Recognition of the RimO N-terminal domain by a minibinder

The surface this binder covers is a strand edge flanked by loops and helices, with hydrophobic patches bordered by glutamates. It belongs to the MTTase N-terminal domain of RimO, the ribosomal protein uS12 methylthiotransferase of Thermus thermophilus.

Target sequence: AKIGFVSLGCPKALVDSEQILSRLKALGYETSPSYEEAELVIVNTCGFINEAVEESLEVIGEALKENGKVVVTGCLGARPEKIRERHPQVLAITGPGEVERVLEAVQVVLP

Starting 83-residue binder: SKRLMRFLKQLLRLKEISKNGGFLNERAAKIIRELAIKFYNGELSEKEAIKELKERIKDPKLRIIYDNAVTMLRIIIAEIKNQ

Structure prediction before any mutation:
């Protein structure tokens, strides 16, 4: 199965993104370079400043429009109410550093 | 210097990330490196570097790769500026 992985934010968020990608690869998932080819899109978000929050919400919206199956993680995921209000169709929302919870969400969606 | 060390650290990180193939591809990594060097040398502003990156990477079949490329360039520039 192909997974689209979008990484937003700071260097710390990038560390989480590398860990998640490494774990997904070990489980046999492939990555997708496009939203259209992906069976699921993970968005690792930033929420440190208002501009980063809006950018994260816009990217989530774009992923939902192009793919429809979106899992959100990262800093904005620690405030899920903003995500749910704007994009109620997101499949799962996890916080920063919650690599195992991201993997669990992926495995529920892509058995 | 500390600025140079932060810059070199980011170029090394870019190289490692580009090996995964799922985050970036080699073309995007090359473009990011070129723009980061120009920024480091004072030849481009942050806004100019991001604008040029977006203009050079527009293939919708690689949209995730290019969204990640913009993020990576922003991170590199922020680290050079010590933000």
């Amino acid at each position: 199965a192909k997974i689209g992985f979008v990484s937003l934010g700071c260097p710390k968020a990038l560390v989480d993104s590398e860990q998640i990608l490494s774990r997904l690869k070990a489980l046999g998932y492939e990555t997708s370079p496009s939203y259209e080819e992906a069976e699921l899109v993970i968005v690792n978000t930033c929420g440190f400043i208002n501009e980063a929050v809006e950018e994260s919400l816009e990217v989530i919206g774009e992923a939902l429009k192009e793919n429809g199956k979106v899992v959100v993680t990262g800093c904005l995921g620690a405030r899920p109410e903003k995500i749910r209000e704007r994009h109620p169709q997101v499949l799962a929302i996890t916080g920063p550093g919650e690599v195992e919870r991201v993997l669990e969400a992926v495995q529920v969606v892509l058995p | 210097s500390k600025r140079l060390m932060r810059f070199l650290k980011q170029l090394l990180r870019l190289k490692e990330i580009s090996k995964n193939g799922g985050f970036l591809n080699e073309r995007a990594a090359k473009i990011i490196r070129e723009l980061a060097i120009k920024f480091y040398n004072g030849e481009l502003s942050e806004k100019e570097a991001i604008k040029e990156l977006k203009e050079r990477i527009k293939d919708p079949k690689l949209r995730i790769i290019y969204d990640n490329a913009v993020t990576m360039l922003r991170i590199i520039i922020a680290e050079i500026k010590n933000q």

The binder lays its fourth helix along target strand G4 to L8, reaching from target P33 and Y35 at one end to P11 at the other. A binder loop meets the target helix bearing L14, E18 and L21. All structures and binding changes here are computed predictions rather than measurements. Each mutant is built from, and compared with, the best design so far, called the working design.

1. I64L+I65R alters two neighbours in the fourth helix. I64 nestles among target G4, V6, P33, S34 and Y35, with a backbone hydrogen bond to P33, which I65 also touches. Computed binding is far weaker, and the mutant finds no reliable placement. A poorer fit beside target P33 is plausible, but either mutation could be responsible.

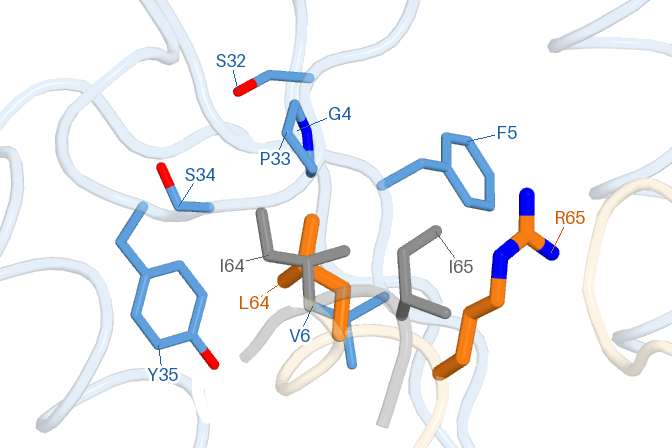
I64L+I65R near target V6, P33 and Y35, with old side chains gray, new ones orange and target residues blue. Here and below, any dashes link polar atoms that lie close in one sampled model; the discussion ignores those that don't recur across predictions.

2. In G22S+A29I+T71Q, loop residue G22 grazes target T31, A29 in the second helix has no lasting contact, and T71 in the fourth rests on target S7 and L8, hydrogen-bonding to the S7 backbone. The predicted binding call is essentially no change, and the working design stays. S22 bonds to target E18, while Q71 lies against target L8 and E55 without the S7 bond. Gains and losses may cancel.

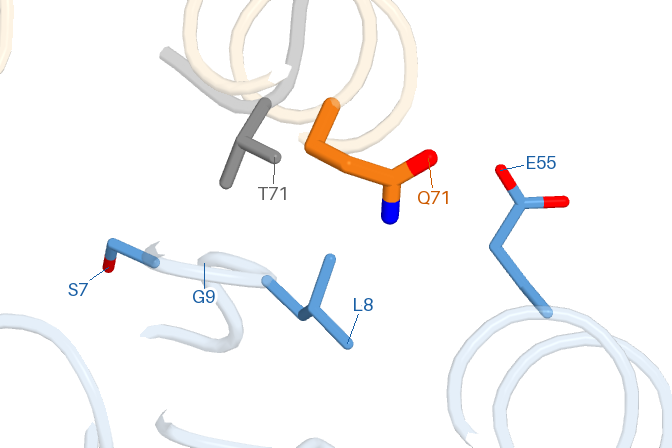
T71Q beside target S7, L8, G9 and E55.

3. R63L+I64V shortens I64 and removes an arginine that leans on target Y35 and forms a salt bridge with target E62. Owing to this pair, the modelled complex weakens sharply. No dependable arrangement emerges, perhaps because a charge pair and some hydrophobic bulk disappear together.

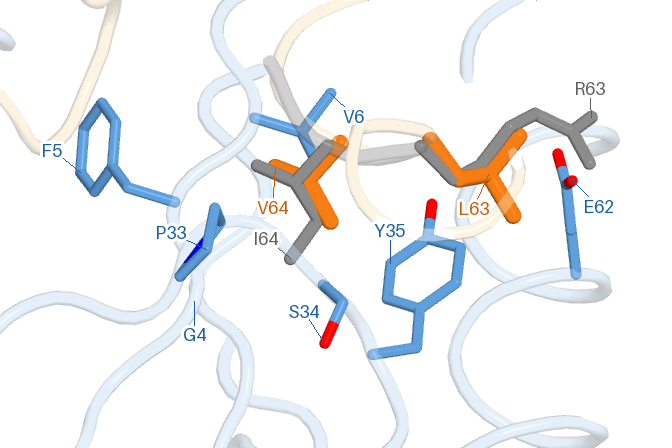
R63L+I64V near target V6, P33, Y35 and E62.

4. I64E+R74K+I75N changes I64 and two residues farther along its helix: R74, which pairs with target E55, and I75, which covers target G9, C10 and P11. The computation gives much weaker binding, with no trustworthy geometry. Lysine keeps the positive charge, so the likelier cost is placing polar groups, which prefer water, on two nonpolar patches.

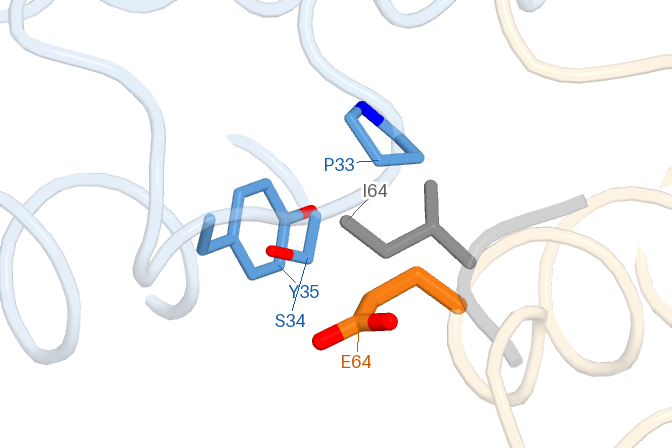
I64E near target P33, S34 and Y35, with the old binder laid onto the new pose.

5. F23Q+T71E+R74H replaces the loop phenylalanine lying on target S7, L14, S17 and L21, along with the helix residues bonded to target S7 and E55. The binding call is a large predicted loss, and the binder's position becomes uncertain. Removing the ring may cost packing, and E71 could repel target E55 once the arginine is gone.

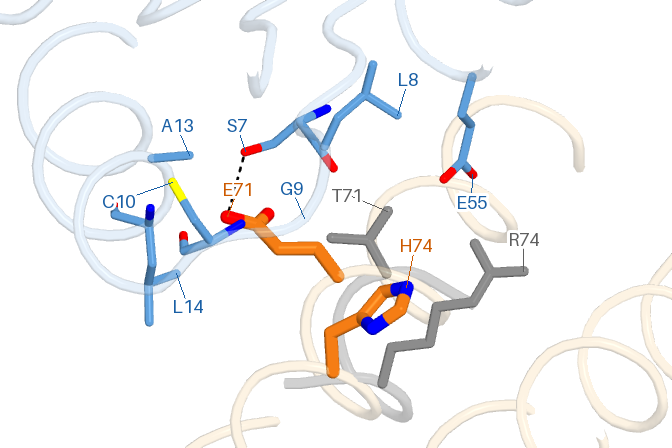
T71E+R74H near target S7, L8, L14 and E55.

6. I64E+T71K+I75N changes three helix residues that meet target P33, S7 and P11, respectively. With these mutations, the predicted complex weakens greatly and has no well-defined structure. Two charges and an amide probably suit this closely packed face poorly, though their effects cannot be separated.

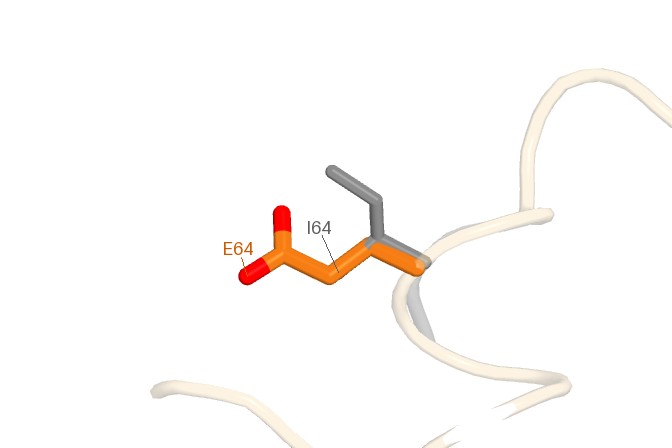
I64E, with the old binder superimposed on the new pose.

7. F23T+L62M+I64L alters the ring over target L21, a loop leucine touching target P33, and the isoleucine between target V6 and Y35. Computed binding is far weaker, without a credible docking arrangement. Both mutants carrying L64 fare badly, suggesting that shape matters here as well as hydrophobicity, although the lost ring may also contribute.

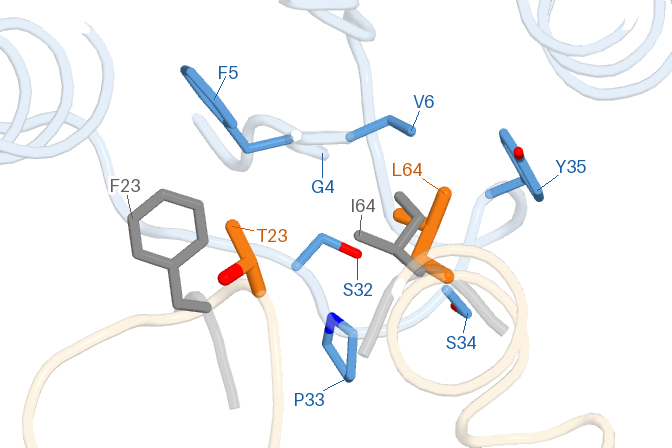
F23T+I64L, with target G4, V6, P33 and Y35.

8. In K15P+D67H+I75L, loop residue K15 has no regular partner, D67 hydrogen-bonds to target Y35 but sits near the like-charged target E62, and I75 covers target G9 to P11. The predicted call is a large gain, and this mutant becomes the working design. H67 lies against target V6 and V59 and bonds to E62, while L75 touches target C10, P11 and L14. Replacing repulsion with a hydrogen bond probably helps, but the leucine, or loop stiffening by P15, may share the credit.

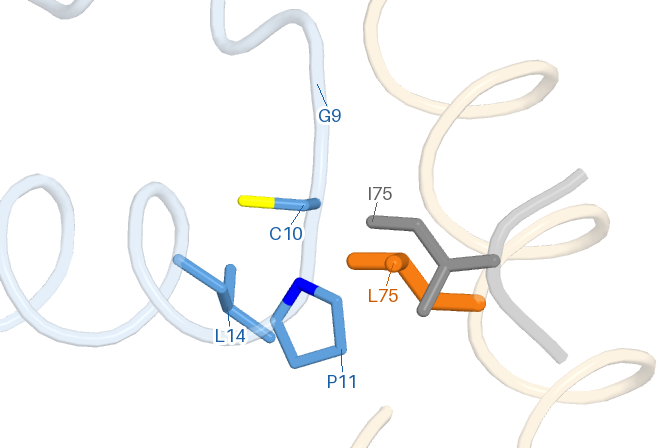
I75L beside target G9, C10, P11 and L14.

9. N20D+L62D places aspartates in two loops, where N20 makes no persistent contact and L62 rests on target P33. Owing to these mutations, the modelled complex strengthens, and both are carried forward. D20 hydrogen-bonds to the side chain and backbone of target T31, and the backbones of binder G22 and F23 also bond to that threonine. This network seems to outweigh the packing lost as D62 only brushes target P33.

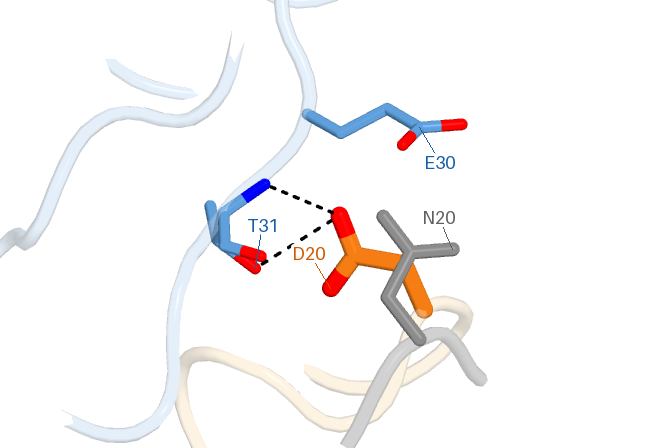
N20D beside target E30 and T31.

10. L11Y+E16L changes a first-helix residue and a loop residue, neither in sustained contact with the target. Computed binding is about unaltered, so the mutant is set aside. L16 settles against target L14 and E18, while Y11 skims target L14. These added contacts bring no evident benefit.

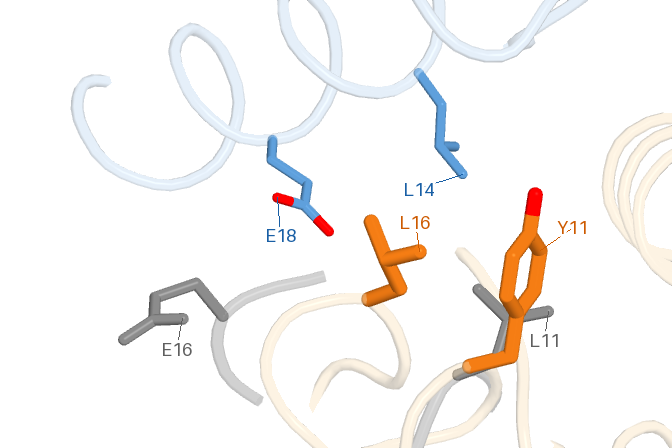
L11Y+E16L near target L14 and E18, with the old binder overlaid on the new pose.

11. F7I+E16L+A78K alters the first helix, the following loop and the fourth helix, all at positions lacking a stable target partner. The binding call is a slight predicted gain, and all three mutations join the working design. L16 again meets target L14 and E18, binder R13 forms a salt bridge with that glutamate, and binder P15 touches it. I7 and K78 remain uninvolved. Since E16L also appears in the preceding neutral mutant, its companions may help indirectly, but the contacts do not show how.

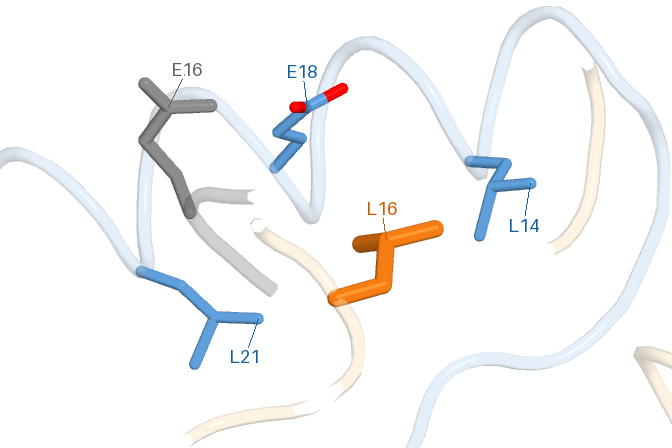
E16L near target L14, E18 and L21, with the old binder laid onto the new pose.

12. F23Y+H67N changes the ring now lying on target F5, S7 and L21 and the histidine contacting target V6, V59 and E62. Owing to the pair, the predicted complex weakens severely. Y23 keeps the same partners, while N67 bonds to target Y35 and E62 but leaves V6 and V59. Binder D20 also loses target T31. Hydrogen bonding may be a poor substitute for histidine's packing, or the added hydroxyl may displace the loop.

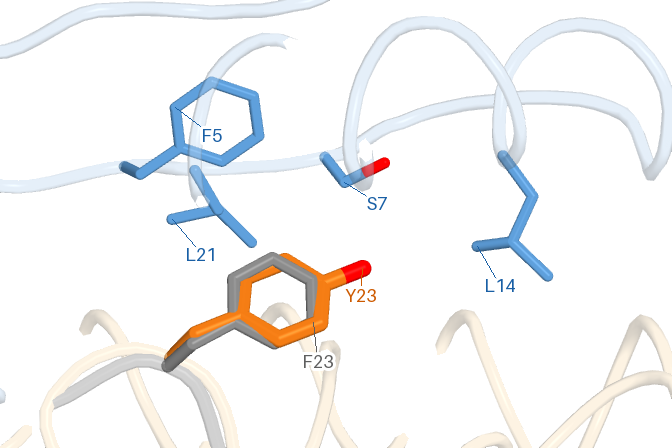
F23Y among target F5, S7, L14 and L21.

13. L16I+I64S alters the leucine on target L14 and E18 and the isoleucine between the target strand and P33 loop. Computed binding is much weaker. S64 retains only target P33, backbone bond included, and I16 only target E18, while binder D20 loosens its hold on target T31. Serine is probably too small and polar to fill the site.

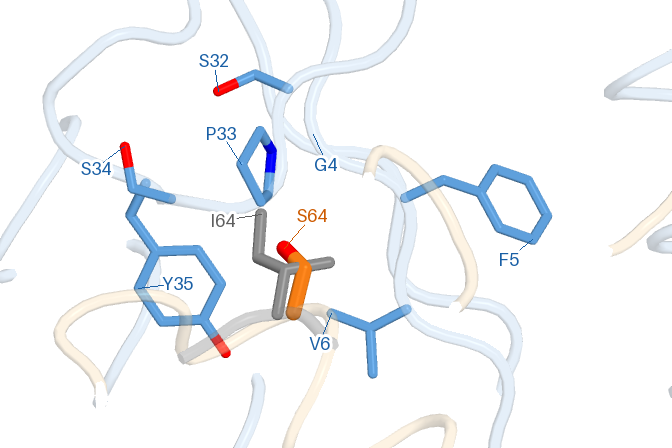
I64S near target G4, V6, P33 and Y35.

14. R13N+F23I+L75I replaces the arginine paired with target E18, the ring on target F5, S7 and L21, and the leucine on target C10, P11 and L14. The predicted call is a heavy loss. N13 disengages, I23 misses target S7, and I75 no longer reaches target L14. Several separate losses likely add up.

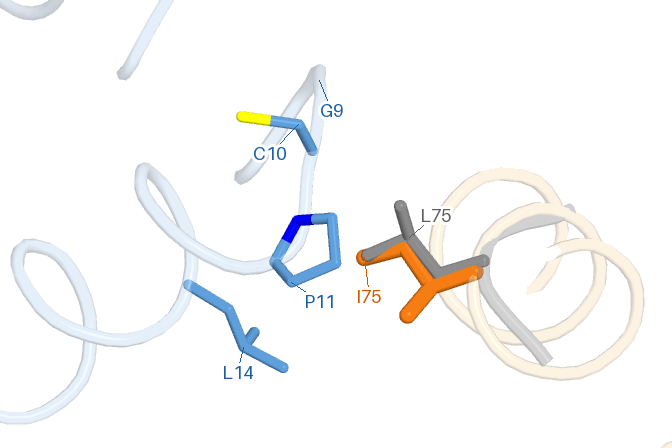
L75I beside target G9, C10, P11 and L14.

15. G22Y+I64T+R74N changes the glycine whose backbone bonds to target T31, the isoleucine beside target P33, and the arginine paired with target E55. With these mutations, the modelled complex weakens greatly. Y22 rests on target T31 without the bond, N74 loses the salt bridge, and binder L16 shifts to target L21 and K25. T64 keeps most contacts and adds a hydrogen bond, so any cost there may come from its smaller, more polar side chain.

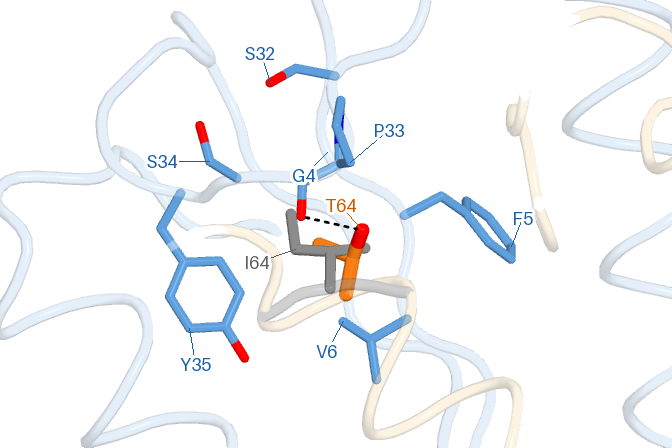
I64T among target G4, F5, V6, P33 and Y35.

The best design is mutant 11, which carries F7I+K15P+E16L+N20D+L62D+D67H+I75L+A78K and is predicted to bind far better than the start.

Final sequence: SKRLMRILKQLLRLPLISKDGGFLNERAAKIIRELAIKFYNGELSEKEAIKELKERIKDPKDRIIYHNAVTMLRLIIKEIKNQ

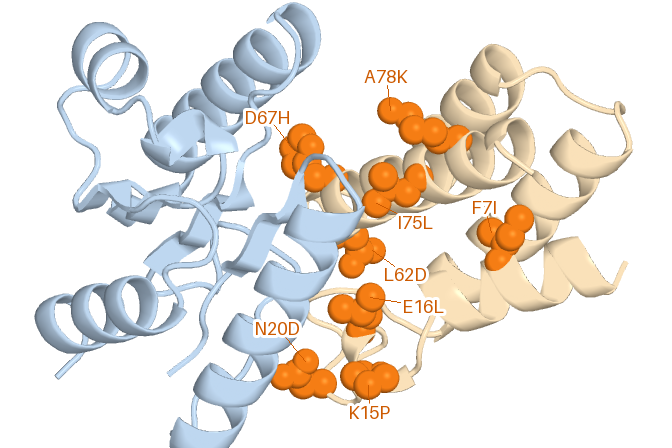
The final complex, with the target pale blue, the binder pale orange and side chains that differ from the start as orange spheres.

The predictions favor a binder helix with isoleucine at 64 between target V6 and Y35, histidine at 67 to combine packing with a bond to target E62, and leucine at 75 against target P11 and L14. Binder N68 and T71 hydrogen-bond to the target strand, though glutamine appears tolerable at 71. In the binder loop, they favor phenylalanine at 23 and aspartate at 20 facing target T31. Around the rim, arginines at 13, 63 and 74 complement target E18, E62 and E55, respectively.

They disfavor an acid at binder position 67, polar groups on the nonpolar patches, and loss of the rim salt bridges. Every mutant that replaces binder I64 or F23, even conservatively, is predicted to bind far more weakly. Because no mutation is tested alone, each preference remains an inference from combinations.